Student: The target is a monooxygenase: MNANSTNSGTTTADTLPSPGDAAQLRHVLGHVPTSVTIVTALSRGLPIGVTVGSFSSVSLDPPLVNFFIDRSSTTWPRLNESSTFTVNVLGMDHAHLCRSFSRRGADRFEGVDWQPSPSGNPVLSEAIAALDCSRYKVDIIGDHIQVVGRVESMQLQNAGLPLVFYRGDFLRLGCGPESSRQAGEA

The starting minibinder is: MSSNEPLTPEQEAELDRLMERVNALHERAGPALARKVDAVLLHFALYGDNGSAYAIEQFREFLAKHE

This is the structural model for those sequences.
């Protein structure tokens, strides 16, 4: 017997998730609820941005965060030109921004309100939080580029529940906790 | 099967045409379909796969079903 058997493996053994099958891996990973962020910067004075779902904390001291972007991304070369970037955390009512920042070959900032961060990066007016970062480290990890940023400044701006992606769709969270109303007054 | 290789110029052009059709569908869709369009676009953006052959396959399937 040889490894080139043409049996598609669609029986009971092949119905179990296999990490070697990217579609099955994506399916299983979709069961992890994912925050939605837009990473923004300036490239030769022009605003650029890309939607990522891989944003997370890396370290508190020094204050580090990271995200991952596909090695084949057409946005990464321009993002890589900047020594700084801003991470914009989206609220649950702002899915339209995700579509704006997933477009190819178009001005992603058309109709988008933003103001400069202390580093000059776009801070989206509708974001619930923004983290203004200097680039700390860039590594290639598998088929992605890990971008680590040192948080230089940060702000909360709009009260609201986060935009969450779950199993291929947007998830609307239920009633907010009472603390969200109190936080909105601070 | 996931492909992480760079797309050929022909595949890049096809991806551009497919995404144009997906966005055009959004413009004329009712709320339920528009949400599905937003979700399929976000799905690939979140995983960084928007330029892969897998993305092309998924957009073809989506358009065949909803267009």

Tutor: All structures and outcomes here are computed predictions, untested by experiment.

Student: The first trial mutates binder His26, which hydrogen-bonds to target Arg99, and binder Leu42, which sits against target Val36, Cys98, Phe165 and Phe170. How do H26D and L42D affect the bound state?

Tutor: It is predicted to be greatly destabilised, and no reliable pose emerges. Burying a charge in that hydrophobic patch is probably costly, though either mutation could be responsible.

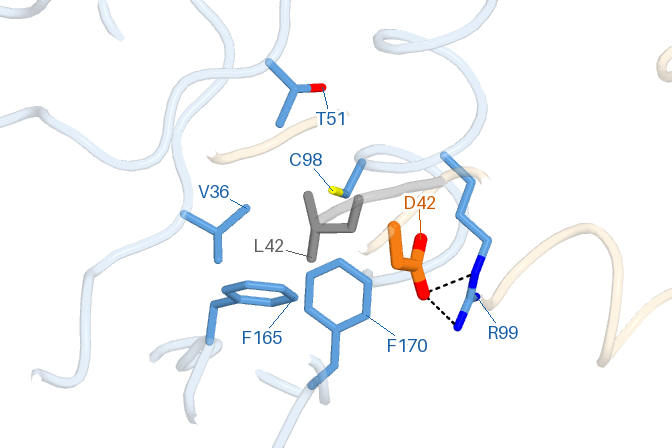
L42D near target Val36, Cys98, Phe165 and Phe170, with the old side chain gray, the new orange and target residues blue. Dashes in these pictures mark polar contacts in a single prediction; a bond that most other predictions lack is treated as absent in the text.

Student: Binder Asn23, on helix 1, only grazes target Arg99. Does N23E make the binder stick better?

Tutor: No, predicted binding stays roughly where it was. Glu23 gains a salt bridge to target Arg103, perhaps only repaying the cost of shedding water.

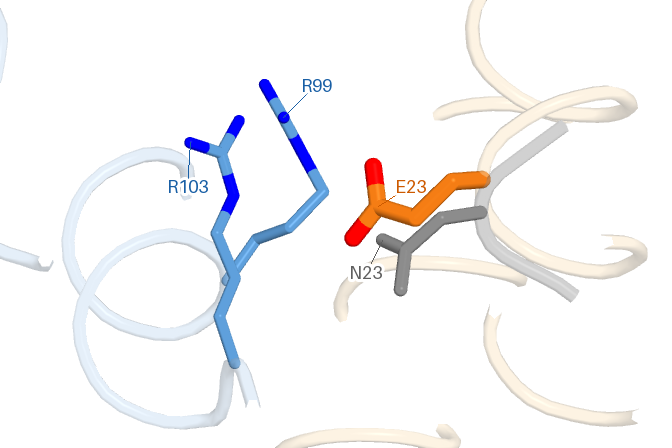
N23E beside target Arg99 and Arg103.

Student: Is N23Y with N50G an upgrade? Binder Asn50 lies in a loop, without a steady partner.

Tutor: Yes, a large predicted upgrade, making this the current lead. Tyr23 lies against target Arg99 and Arg103 and hydrogen-bonds to their backbones, while Gly50 may let the loop settle closer. Their contributions cannot be separated here.

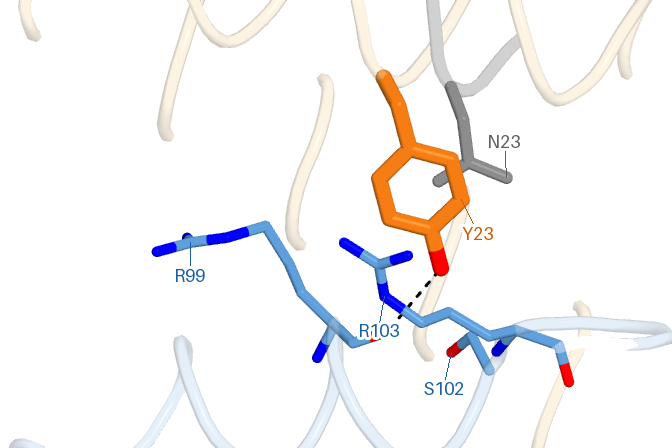
N23Y beside target Arg99, Ser102 and Arg103.

Student: On binder helix 2, Leu42 occupies the hydrophobic patch and Phe44 touches target Arg104. What consequence do L42W and F44Y have?

Tutor: Predicted binding becomes weaker. Both new rings reach more target residues, but binder Tyr23 loses its hydrogen bonds to the target backbone. The added bulk may shift the binder.

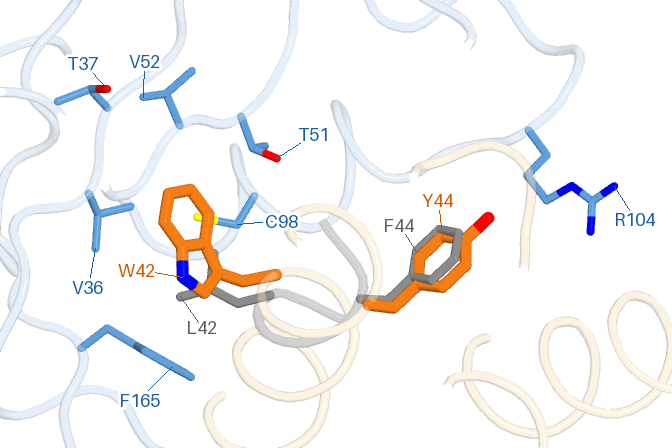
L42W and F44Y near target Val36, Val52, Arg104 and Phe165.

Student: Binder Leu41 rests against target Arg99 and Ser102. Should L41R keep, gain or lose binding?

Tutor: It is expected to lose a great deal, with no dependable pose. A positive charge beside target Arg99 is plausibly repelled.

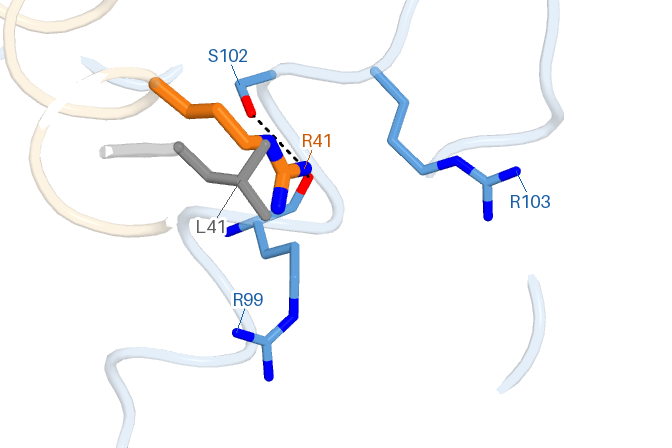
L41R beside target Arg99, Ser102 and Arg103.

Student: Binder Asp38 forms a salt bridge with target Arg99 and touches Ala95 and Phe170. Is D38T beneficial, detrimental or neutral?

Tutor: Detrimental, as modelled. Threonine keeps those neighbours but replaces the salt bridge with a hydrogen bond, suggesting that the charge matters.

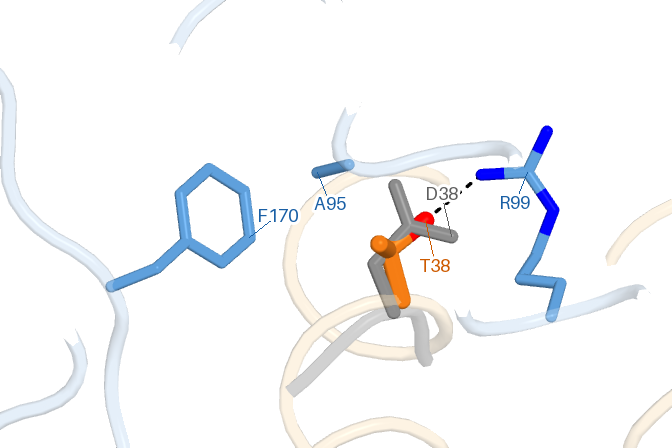
D38T beside target Ala95, Arg99 and Phe170.

Student: Binder Leu15, on helix 1, leans on target Arg104. How would you characterise the impact of L15Q?

Tutor: The modelled bound state is destabilised. Glutamine hardly reaches Arg104, whose hydrocarbon stem probably prefers a nonpolar neighbour, and binder Glu12 loses its salt bridge to that arginine.

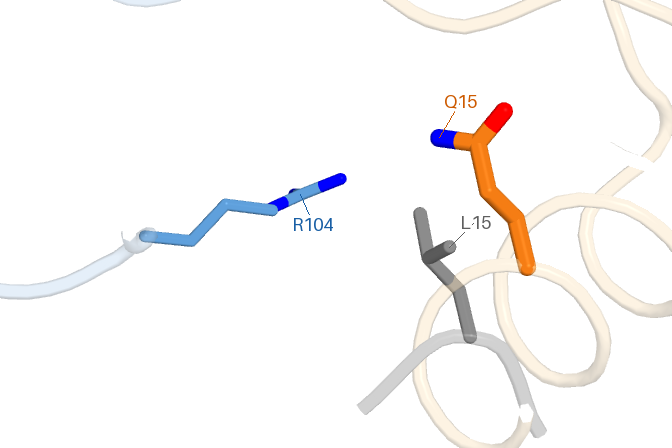
L15Q beside target Arg104.

Student: Does L15D with Y54E improve binding? Binder Tyr54, on helix 3, lies against target Arg26.

Tutor: No, predicted binding is far worse. Asp15 pairs with target Arg104 and Glu54 with Arg26, but binder Met19 loses contact with Arg104. The salt bridges apparently cannot replace the packing.

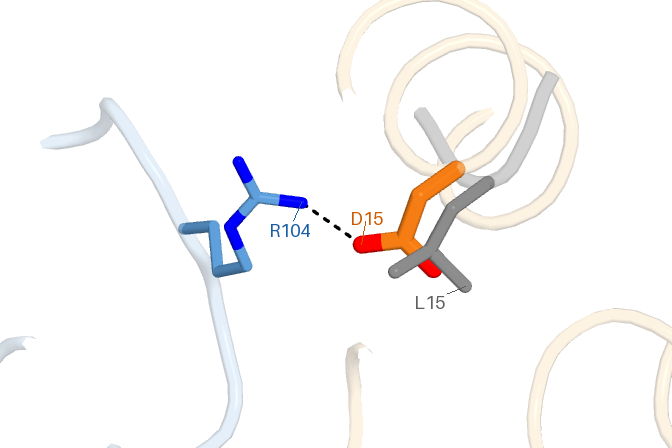
L15D beside target Arg104.

Student: Binder Arg35 pairs with target Asp169 and hydrogen-bonds to the Phe170 backbone. Is R35K, with L42H in the hydrophobic patch, an upgrade?

Tutor: No, a predicted downgrade. Lys35 keeps the hydrogen bond but loses the salt bridge. His42 retains leucine's neighbours yet may be too polar for them. Either could explain it.

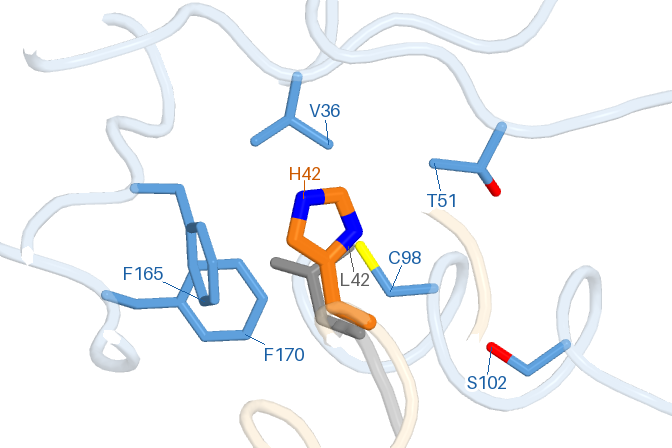
L42H near target Val36, Cys98, Phe165 and Phe170.

Student: What does L42A alone, in that same patch, do to binding?

Tutor: Predicted binding is essentially unchanged, so the current lead keeps leucine. Alanine gives up target Val36 and Cys98 but still touches Phe165 and Phe170, which seems sufficient.

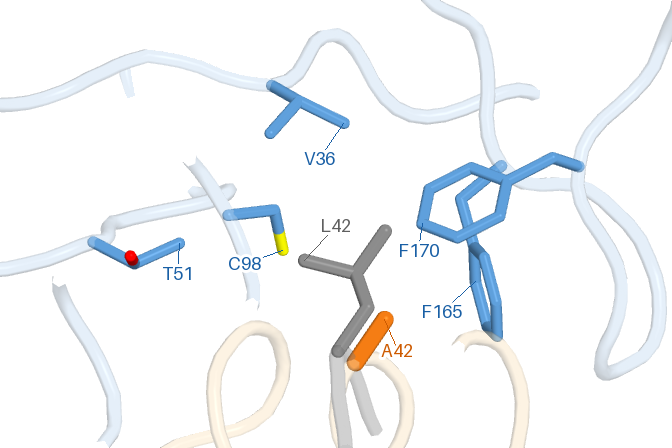
L42A near target Val36, Cys98, Phe165 and Phe170.

Student: Binder Gly50 brushes target Ser72, Ser73, Thr74 and Arg104. Is G50I expected to keep, gain or lose binding?

Tutor: It is expected to lose binding. Ile50 grazes only Arg104, and binder Leu41 and Phe44 lose their respective contacts with target Ser102 and Arg104. A branched side chain may restrict a loop that needs glycine's flexibility.

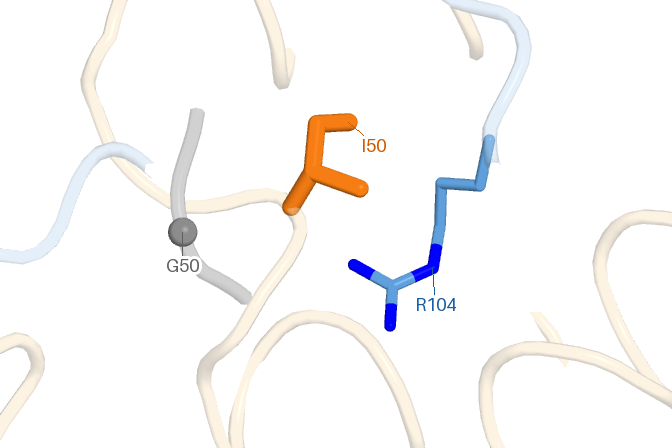
G50I near target Arg104, with the old binder overlaid on the new pose.

Student: Binder Asp49 hydrogen-bonds to target Ser73 and Thr75 and pairs with Arg108. How is the bound state affected by D49N, together with R35Q beside target Asp169 and L41V beside target Ser102?

Tutor: It is predicted to be destabilised. Asn49 switches to target Asp70, Gln35 touches target Phe170 without a salt bridge, and Val41 no longer reaches Ser102. Any of these losses could contribute.

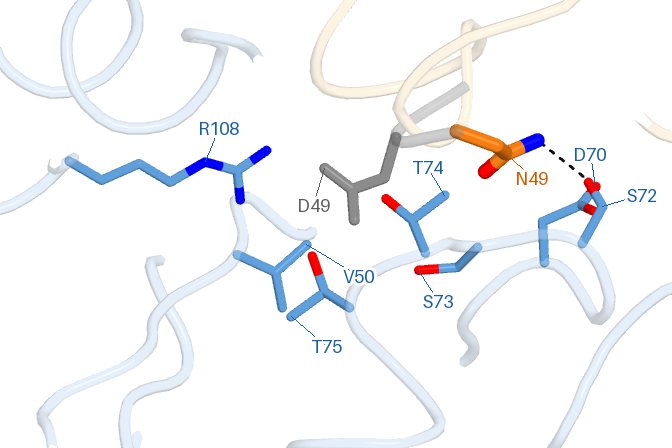
D49N among target Asp70, Ser73, Thr75 and Arg108.

Student: Binder Asp38 and Phe44 engage target Arg99 and Arg104, respectively. Do D38S and F44T make the binder stick better?

Tutor: No, predicted binding is much worse, and the pose is too uncertain to read. Removing both a charge and a ring probably loosens helix 2 at two points.

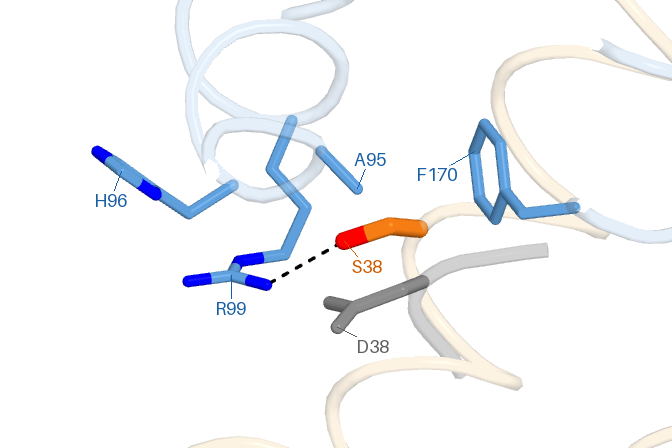
D38S near target Ala95, Arg99 and Phe170.

Student: Binder Ala45 fits against target Thr51 and Ser102. Is A45T, with L42E in the hydrophobic patch, an upgrade?

Tutor: No, a large predicted downgrade. Glu42 keeps only target Cys98 and Phe170, and Thr45 loses target Thr51. An acid seems ill-suited to the patch, though threonine may also crowd its site.

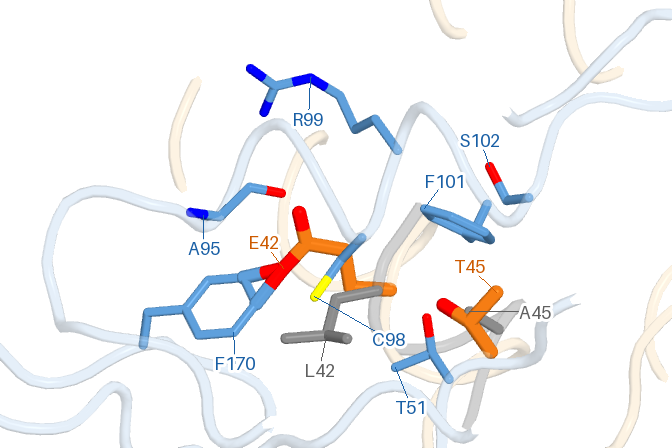
L42E and A45T near target Thr51, Cys98, Ser102 and Phe170.

Student: Binder Tyr23 lies against target Arg99 and Arg103 and bonds to their backbones. What consequence does Y23F have?

Tutor: Predicted binding becomes stronger, and this is now the current lead. Phenylalanine keeps the packing without those hydrogen bonds, suggesting that the ring is what counts.

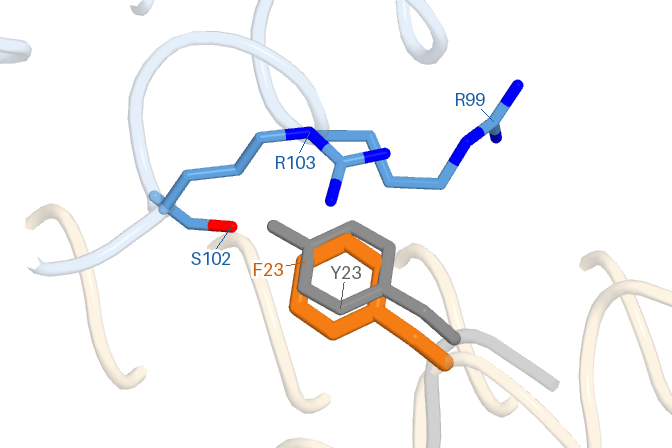
Y23F beside target Arg99, Ser102 and Arg103.

Student: Should F23D, against the same two arginines, keep, gain or lose binding?

Tutor: It is expected to lose heavily, although Asp23 forms salt bridges with both. A broad aromatic face probably suits these arginines better than a small, strongly hydrated acid.

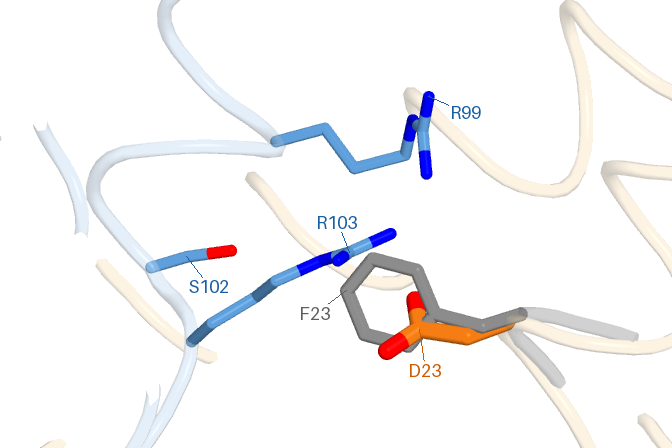
F23D beside target Arg99, Ser102 and Arg103.

Student: Choose one label for F23Y at those arginines, L42A in the hydrophobic patch and E57R, where the binder has no steady contact: beneficial, detrimental or neutral.

Tutor: Detrimental, by prediction. Tyr23 regains its hydrogen bonds and adds one to target Ser102, but Ala42 covers less of the patch, and binder Arg35 and Asp38 lose contact with target Phe170. Arg57 finds no partner, so the cause is unclear.

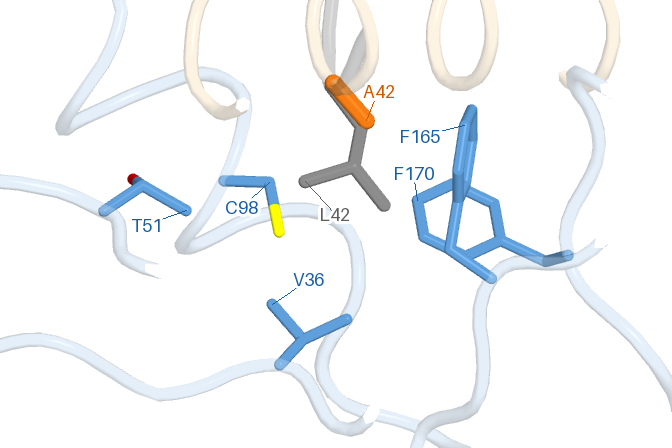
L42A near target Val36, Cys98, Phe165 and Phe170.

Student: How do F23Y and L42A affect the bound state alongside G48H? Binder Gly48 is a loop residue with no lasting target contact.

Tutor: It is predicted to be greatly stabilised, making this the current lead. Tyr23 hydrogen-bonds to target Ser102 and the Arg103 backbone, and Ala42 touches target Cys98, Phe165 and Phe170. The backbones of binder Glu12 and Gly50 gain hydrogen bonds to target Arg104. His48 has no steady partner itself; it may reshape the loop, but no trial isolates it.

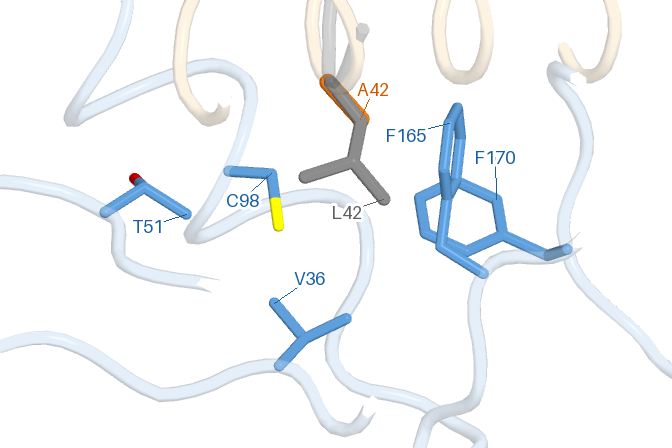
L42A near target Thr51, Cys98, Phe165 and Phe170.

Student: Which design is best overall?

Tutor: That one, predicted to be far better than the start. It carries N23Y, L42A, G48H and N50G: MSSNEPLTPEQEAELDRLMERVYALHERAGPALARKVDAVLAHFALYHDGGSAYAIEQFREFLAKHE

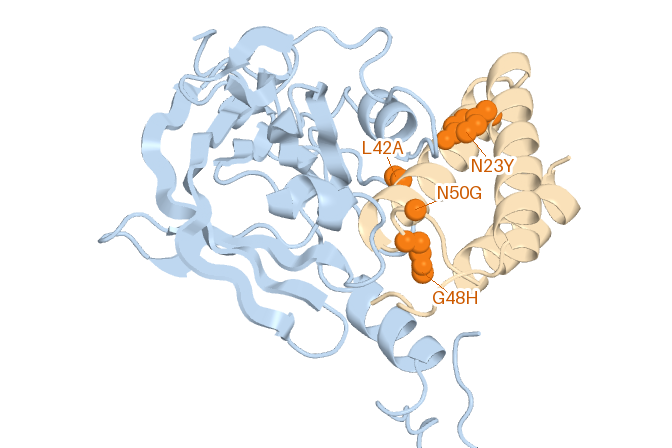
The final complex, with the target pale blue, the binder pale orange and side chains differing from the start as orange spheres.

Student: What does this target want from a binder?

Tutor: The predictions favor packing against the target's arginines: an aromatic ring at binder position 23, and leucines at 15 and 41. They favor keeping binder Asp38 opposite target Arg99 and, less certainly, binder Asp49 opposite target Arg108. Binder position 42 suits leucine or alanine against target Phe165 and Phe170. The binder's loop does best with Gly50, possibly helped by His48.

They disfavor polar replacements at 15, arginine at 41, isoleucine at 50 and trading packed side chains for acids merely to gain salt bridges. Acidic, polar or very bulky residues at 42 also look unfavorable, though those appear only alongside other mutations.